Questions on a binder for a GntR-family regulator

One aspartate on a helix of the target draws attention first, because three side chains of the starting binder reach for it: an arginine, a tryptophan and a lysine. The target is a transcriptional regulator of the GntR family, and the sequence shown may be one domain of it. The binder is a small protein of 69 residues.

Target sequence: MNAKAGAATAKKPLKDDADLDTRIYQSIFDGVLNHRLTPGTKLPEPELCQLFGVGRAVVRRVLEKLAYDGIVVLRPNKGAVIAEPTPEETREIFEARRSVERMLVELAVQRANAKDIKALRQQLASEHEAMHRFDQPSWATLASGFHMRIAALAGNSILQNYLKELVSRCSLIVGVYEPPGHAPCEHAEHAAIVDCIEARDAAGAMAHMEAHLRDLEERIETSRMRGEKSLGQLLGITASVTPNRAPTWK

Starting binder: MTEIHKEQLKALEKYIKENPDYQEILDEPLKIVYESPNYLLIFTKDYQISIFYREWRNSIKIFVLKKRR

Computed backbone of the complex, before any changes:
Amino acid sequence: MNAKAGAATAKKPLKDDADLDTRIYQSIFDGVLNHRLTPGTKLPEPELCQLFGVGRAVVRRVLEKLAYDGIVVLRPNKGAVIAEPTPEETREIFEARRSVERMLVELAVQRANAKDIKALRQQLASEHEAMHRFDQPSWATLASGFHMRIAALAGNSILQNYLKELVSRCSLIVGVYEPPGHAPCEHAEHAAIVDCIEARDAAGAMAHMEAHLRDLEERIETSRMRGEKSLGQLLGITASVTPNRAPTWK
Amino acid sequence: MTEIHKEQLKALEKYIKENPDYQEILDEPLKIVYESPNYLLIFTKDYQISIFYREWRNSIKIFVLKKRR
């Protein structure tokens, strides 16, 4: 009998309910981050049960956690839908983030040591690899983590907790609306902030953080407006076809 | 094509001409793969190019990423 490599390796069962819940939660949120689950997309319990091979109690528990985190909206007797962030919520979140993170990055410049700078450079290296892999879920985790690392270096737990709440609410907005190909721009913005922290340039770090958050907000808002597709776009007839258009790079 | 997109493409041409490492892009067709009012994502054979018009600063940011094989 020919023993195949890996054929003797049974699929590893999930260790406990916490692992299972976490995997289902992350799978759904990865769908948001990869733009497969758009606002208003329905999440019927029976289909989730079948997809993940789990009972209704597990699915309900995960959907309740997603709802608590603002990723879905539960509808009585109708299952869940992916939440729809509003432009007003987006604007208010970014206004708050600019205020809080300006203070946090100023403190981080004052308090970061050489070990902390090295950790920030390692963070940037991880971001670089995620963007080249086009690994959007890893990128989203790293991008949020960048801000939380700076908050930790600031050494003010009250401000850190405020940022944690803001970043959590922002995660859905970013996941839904950030346009494809955004990561190189955002990574470069993060690198500029780290350069300022390493140089002990508080004014520069604060200015770059503010610009980064304004750029991020604008990328989100311009992407939101793309959702108003013309009939030509829906039929695959783009505006790039015009009677007098001949220009190329030549 | 909007006036903003025209300005973005003009800025890209200038950026490429000023950066010798990117000169090969001038000889390649550009494929717009995503667009919104202020943003263009462009692929060439070897490059991914993102062009942001930043309304809050009235300026254009360009990012060029060489694709891995």

That aspartate is D215 of the target. The binder's R54 and K61 form salt bridges with it, and W56 hydrogen-bonds to it. Nearby, the binder's Y34, Y39 and L41 cover a target loop containing P179, P180 and G181. Every structure and every outcome here is computed; nothing has been measured. Each variant is compared with the current lead, which at first is the starting binder.

On the binder, W56 sits in a loop, packing on the target's A211, R214 and E218 and hydrogen-bonding to D215, while its backbone hydrogen-bonds to E218. Is the W to F at position 56 variant predicted to strengthen or weaken binding?

Prediction: Weaken it, by a large margin, so the current lead stays. The model no longer places the binder with confidence, so new contacts cannot be read. Phenylalanine stays aromatic but cannot hydrogen-bond through its side chain, which may be part of the loss.

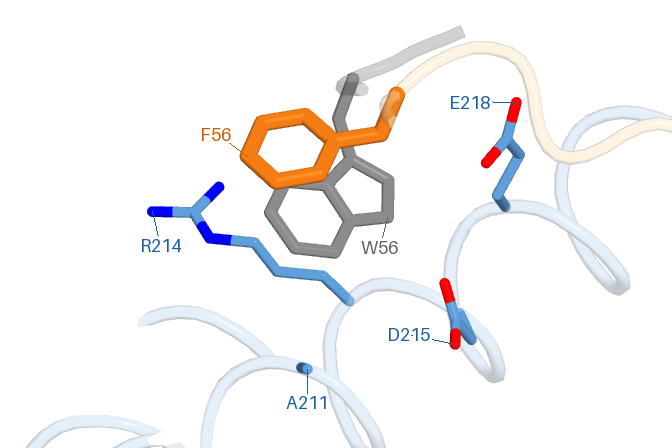
Close-up of W to F at position 56, with the old side chain gray, the new one orange and target residues A211, R214, D215 and E218 blue. In every panel, a dashed line is a polar contact in that particular model; only those that persist from model to model count as bonds in the text.

Near the binder's end, R68 forms a salt bridge with the target's E129 and both packs on and hydrogen-bonds to H132. Does R to L at position 68 favour binding or disfavour it?

Prediction: Disfavours it, plainly, and the lead is unchanged. L68 only grazes H132. Leucine has no charge to offer E129, which probably matters here.

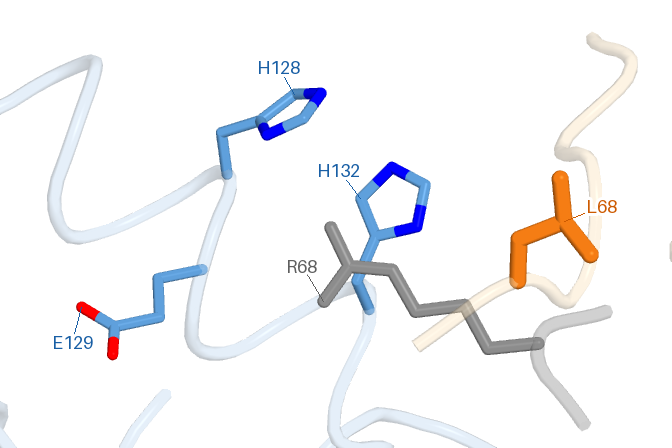
Close-up of R to L at position 68, with target residues H128, E129 and H132.

Two strand residues change together: L41, which packs on the target's P180 and G181, and F52, which packs on R219. Is binding impaired by L to W at position 41 with F to D at position 52?

Prediction: Yes, plainly impaired, and the lead holds. Yet W41 adds contact with F134, and D52 gains a salt bridge with R219 while also touching H182. The binder's S50 loses its hydrogen bond to the backbone of G181, but the contacts do not clearly explain the result, nor can the two edits be separated.

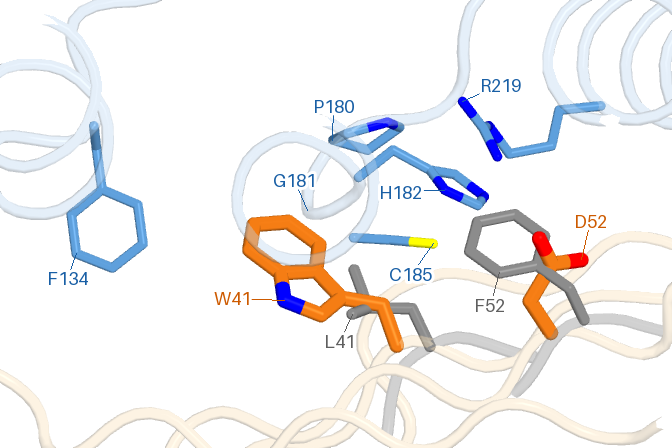
Close-up of L to W at position 41 and F to D at position 52, with target residues F134, P180, G181, H182, C185 and R219.

The same two positions, with the same starting contacts, now take uncharged, flexible side chains. Predict the consequence of L to Q at position 41 with F to M at position 52 for target engagement.

Prediction: Probably much weaker engagement; the lead remains. No dependable placement emerges, so the contacts give no reason. Glutamine is more polar than leucine, and methionine lacks phenylalanine's ring, but the pair hides which edit matters.

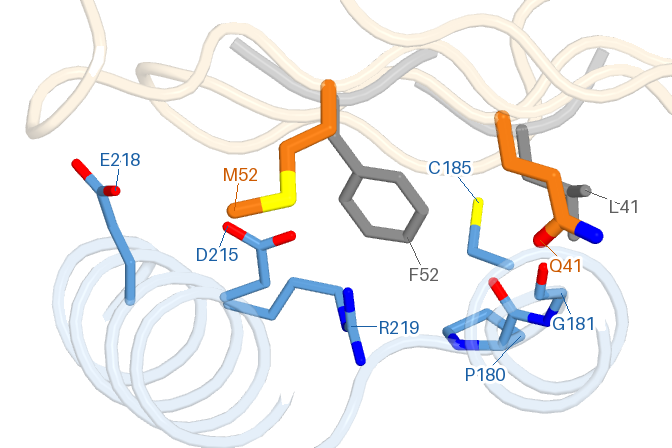
Close-up of L to Q at position 41 and F to M at position 52, with target residues P180, G181, C185, D215, E218 and R219.

L26, on a binder helix, packs on the target's W249, and E35, on a strand, uses its backbone to hydrogen-bond to R226. Weaker or stronger: the binder with L to E at position 26 and E to Q at position 35?

Prediction: Weaker, by a large margin, leaving the lead in place. The modelled pose is too uncertain to compare contacts. Putting a charge where leucine met a tryptophan may hurt, though the second edit could contribute.

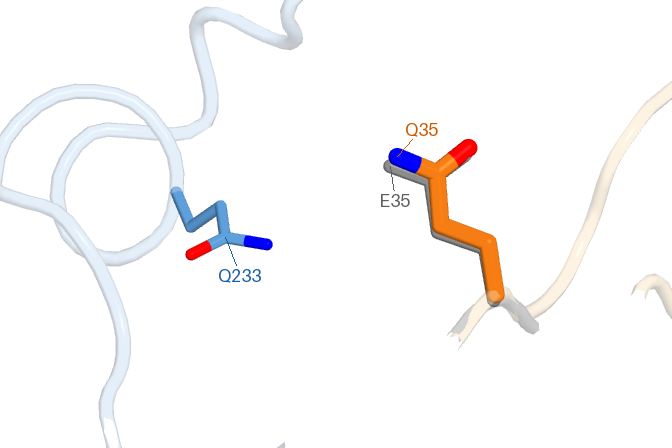
Close-up of E to Q at position 35, with the variant laid onto the earlier design's pose and target residue Q233 drawn.

R54, on a strand, packs on the target's D215 and forms a salt bridge with it. How would R to G at position 54 change the binder's engagement with the target?

Prediction: It weakens engagement, plainly, and is not carried forward. G54 merely brushes E218, and W56 also loses its hydrogen bond to D215. The likely reason is the missing positive charge opposite D215; a few new contacts made by L30 and L65 do not make up for it.

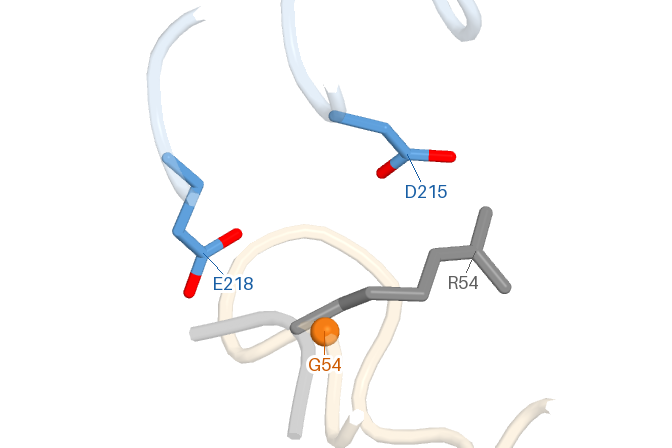
Close-up of R to G at position 54, with target residues D215 and E218.

R68 returns, with its salt bridge to the target's E129 and its contacts with H132. Is the R to H at position 68 variant predicted to strengthen or weaken binding?

Prediction: Weaken it, plainly; the lead stands. H68 has only slight contact with H132, and the salt bridge is gone. Histidine is shorter than arginine and often uncharged, so it probably replaces it poorly.

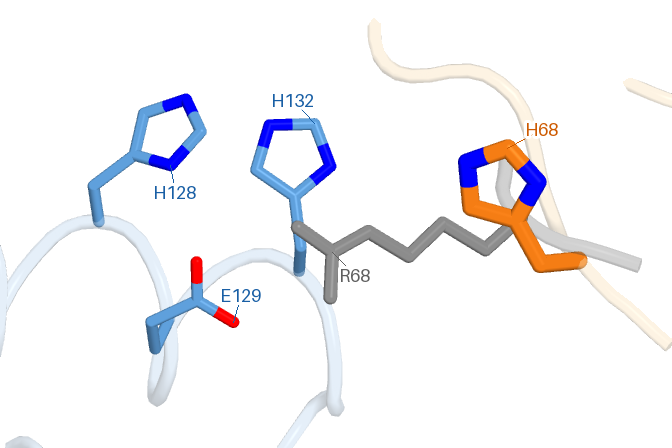
Close-up of R to H at position 68, with target residues H128, E129 and H132.

W56 is tested again, from its packing on the target's A211, R214 and E218 and its hydrogen bond to D215. Does W to D at position 56 favour binding or disfavour it?

Prediction: Disfavours it, by a large margin, and the lead is kept. The interface cannot be modelled reliably. Aspartate removes the aromatic surface and brings a negative charge towards D215 and E218, a plausible source of repulsion.

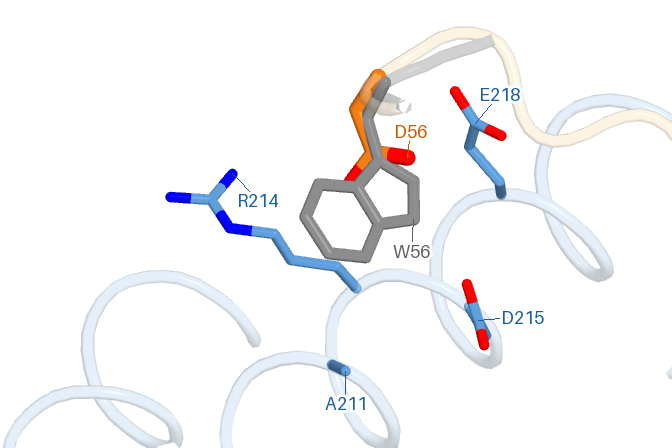
Close-up of W to D at position 56, with the variant laid onto the earlier design's pose and target residues A211, R214, D215 and E218 drawn.

L41 packs on the target's P180 and G181, while R68 pairs with E129 and contacts H132. Is binding impaired by L to N at position 41 with R to L at position 68?

Prediction: Yes, plainly impaired, with no change of lead. N41 keeps only light contact with P180 and G181, and L68 packs on H132 without the salt bridge. R to L at position 68 is already predicted to weaken binding alone, so the share due to N41 is unclear.

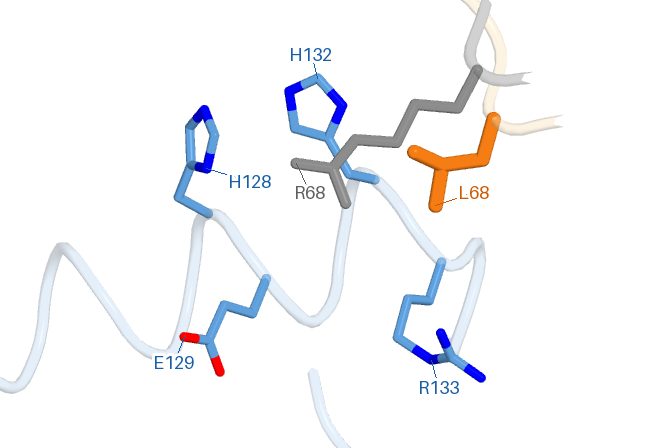
Close-up of R to L at position 68, with target residues H128, E129, H132 and R133.

Y34, on a strand, packs on the target's P179, P180 and R226 and hydrogen-bonds to S223; W56 has its usual contacts around D215. Predict the consequence of Y to W at position 34 with W to A at position 56 for target engagement.

Prediction: Probably much weaker engagement, so the lead survives. The computed pose is not trustworthy enough to show replacement contacts. Alanine leaves little of tryptophan's surface, and both other edits at position 56 also cost heavily, but the effect of W34 stays hidden.

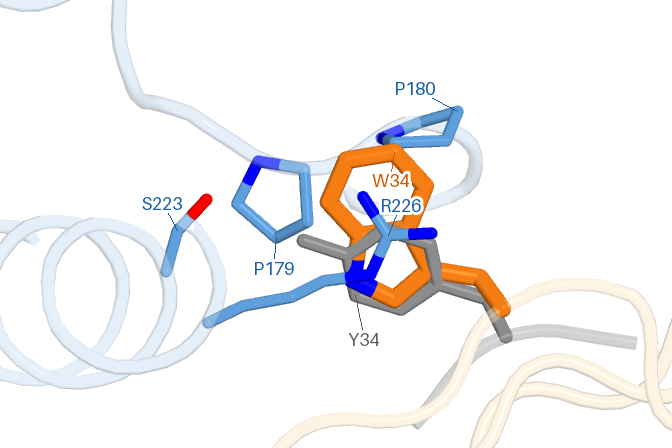
Close-up of Y to W at position 34, with target residues P179, P180, S223 and R226.

F52 packs on the target's R219, and its strand neighbour R54 holds D215 by a salt bridge. Weaker or stronger: the binder with F to W at position 52 and R to H at position 54?

Prediction: Weaker, plainly, and the lead is retained. W52 reaches P179, C185 and R219, while H54 packs on D215 and R219 without the salt bridge. The binder shifts, and R57 forms a salt bridge with D215 instead. Losing arginine's charge at position 54 may matter, but the pair cannot be untangled.

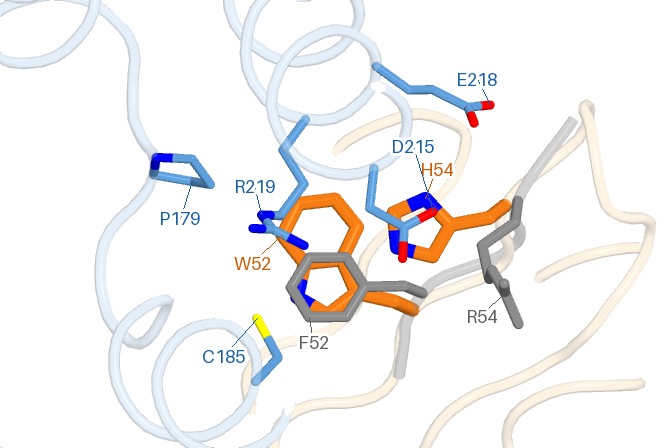
Close-up of F to W at position 52 and R to H at position 54, with target residues P179, C185, D215, E218 and R219.

L26 packs on the target's W249, and Q48 lies at the edge of contact with F134, G181 and P184. How would L to R at position 26 with Q to E at position 48 change the binder's engagement with the target?

Prediction: It weakens engagement by a large margin, and the lead is unaltered. With no reliable pose, no contact explains the loss. Both edits introduce charge beside largely nonpolar residues, a possible but unproven cause.

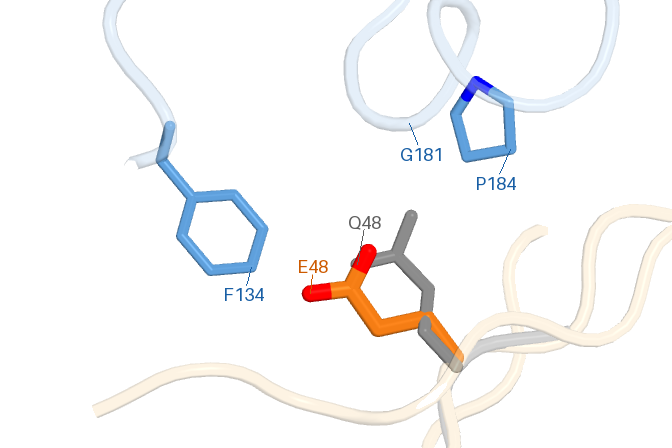
Close-up of Q to E at position 48, with the variant laid onto the earlier design's pose and target residues F134, G181 and P184 drawn.

F63, on a strand, packs on the target's P184, C185 and A188. Is the F to W at position 63 variant predicted to strengthen or weaken binding?

Prediction: Neither; predicted binding stays about the same, and the lead is not replaced. W63 packs on the same three residues, so one aromatic ring seems to stand in for the other.

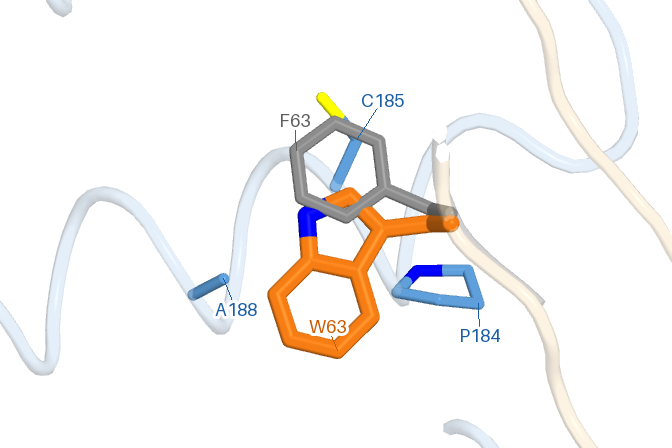
Close-up of F to W at position 63, with target residues P184, C185 and A188.

S36, on a strand, hydrogen-bonds to the target's T222 and packs on T222 and R226. Does S to A at position 36 favour binding or disfavour it?

Prediction: Favours it, plainly, and this variant becomes the current lead. A36 still packs on T222 and R226, but its hydrogen bond is gone, as is the one from S50 to the backbone of G181. The contacts therefore do not explain the gain; they show only that a small nonpolar side chain is accepted.

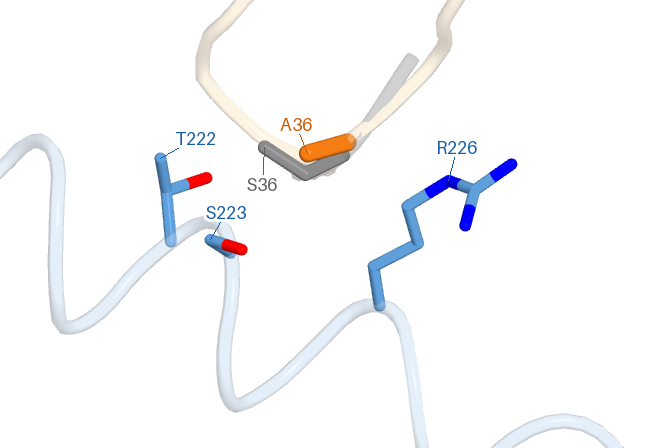
Close-up of S to A at position 36, with target residues T222, S223 and R226.

With A36 now in place, Y34 still packs on the target's P179, P180 and R226 and hydrogen-bonds to S223, and F63 packs on P184, C185 and A188. Is binding impaired by Y to D at position 34 with F to W at position 63?

Prediction: Yes, impaired by a large margin; the lead with A36 stays. D34 gains a salt bridge with R226 but keeps packing only on P180, while W63 holds the old contacts. Since W63 alone is about neutral in the starting binder, losing tyrosine's aromatic surface is the likelier cause.

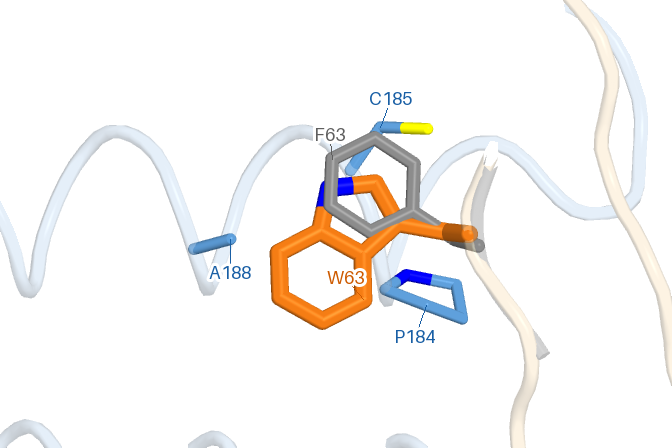
Close-up of F to W at position 63, with target residues P184, C185 and A188.

Y39, on a strand, packs on the target's P179, and its side chain hydrogen-bonds to the backbone of P180, G181 and H182. Predict the consequence of Y to T at position 39 for target engagement.

Prediction: Probably much weaker engagement, and A36 alone is still carried forward. T39 packs on P179 but makes none of those hydrogen bonds. Threonine is smaller and not aromatic, so it probably cannot cover or reach the loop as tyrosine does.

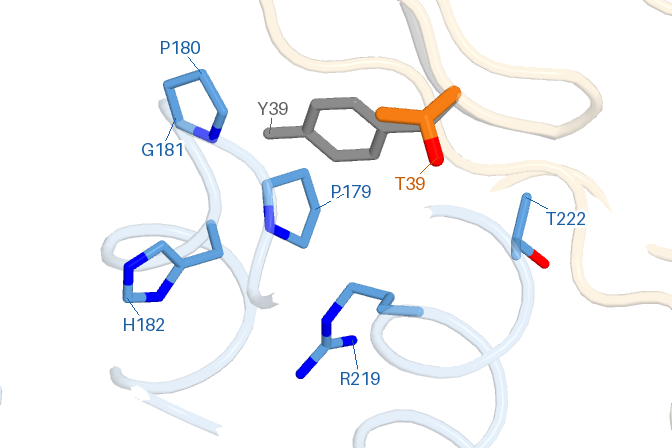
Close-up of Y to T at position 39, with target residues P179, P180, G181, H182, R219 and T222.

L26 packs on the target's W249, and in this lead F52 packs on D215, E218 and R219. Weaker or stronger: the binder with L to F at position 26 and F to E at position 52?

Prediction: Weaker, plainly, so the lead is untouched. F26 finds no stable partner, while E52 forms a salt bridge with R219 and packs on H182. The pose shifts, and the new salt bridge evidently does not offset the other changes; which edit costs more is unknown.

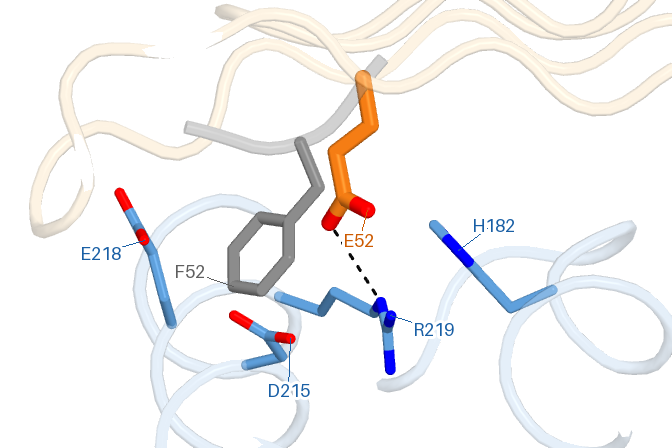
Close-up of F to E at position 52, with target residues H182, D215, E218 and R219.

E55, in a loop, hydrogen-bonds through its backbone to the target's E218, placing two negative charges close together; F63 packs on P184, C185 and A188. How would E to R at position 55 with F to S at position 63 change the binder's engagement with the target?

Prediction: It strengthens engagement, plainly, and both edits join A36 in the new lead. R55 keeps the backbone hydrogen bond and packs on E218, while S63 just skims G181, P184 and C185. N38 gains a hydrogen bond to E218, and K61 packs on C185. Replacing like charges with opposite ones is a likely help, but the pair does not isolate it.

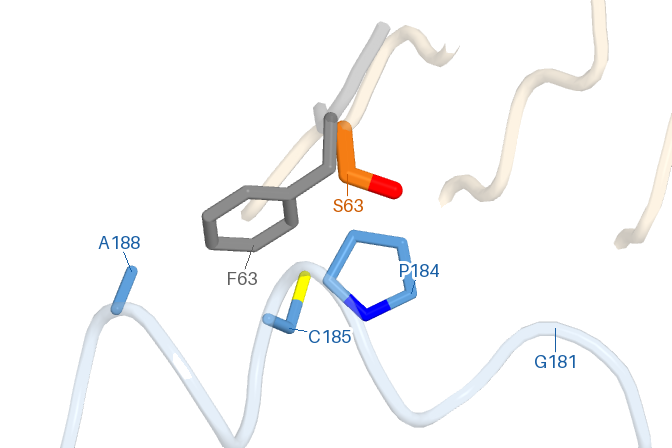
Close-up of F to S at position 63, with target residues G181, P184, C185 and A188.

Final binder: MTEIHKEQLKALEKYIKENPDYQEILDEPLKIVYEAPNYLLIFTKDYQISIFYRRWRNSIKISVLKKRR

This last lead is the best design overall, carrying S to A at position 36, E to R at position 55 and F to S at position 63. It is predicted to bind far better than the starting binder, with a confidently modelled interface.

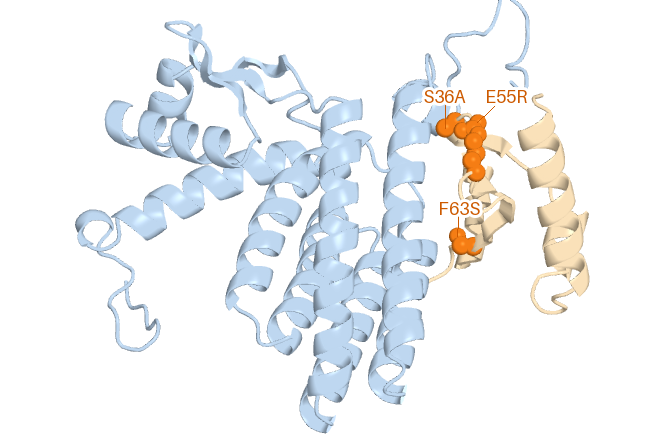
The whole final complex, with the target pale blue, the binder pale orange and the side chains that differ from the start as orange spheres.

What does this target want from a binder? The predictions favour tryptophan at position 56, beside A211, R214 and D215: phenylalanine and aspartate each cost heavily alone. They favour tyrosine at position 39, whose side chain holds the target's loop at P180 to H182. Tyrosine at position 34 also looks valuable over P179 and P180, though its replacements are tested only in pairs.

Positive charge suits the acidic patches. Arginine at position 54 faces D215, and glycine there is worse; histidine also fares worse, but in a pair. K61 bridges E189 and D215 and is untested. Arginine at position 68 beats leucine and histidine in the starting binder, although its contacts fade in the final one. Arginine at position 55 is promising beside E218, with its own share unproven.

Leucine at position 41 and phenylalanine at position 52 are best kept, since every pair that changes them is predicted to be weaker. The same holds for leucine at position 26, with the same doubt about blame. Position 36 favours small alanine, and position 63 seems tolerant: tryptophan is neutral alone, and serine appears in an improved pair.

What should be avoided is acid at position 56, the loss of the tyrosine at position 39, and the assumption that one new salt bridge repays lost packing. Acids at positions 34 and 52 each gain such a bridge, yet the variants carrying them are still predicted to bind more weakly.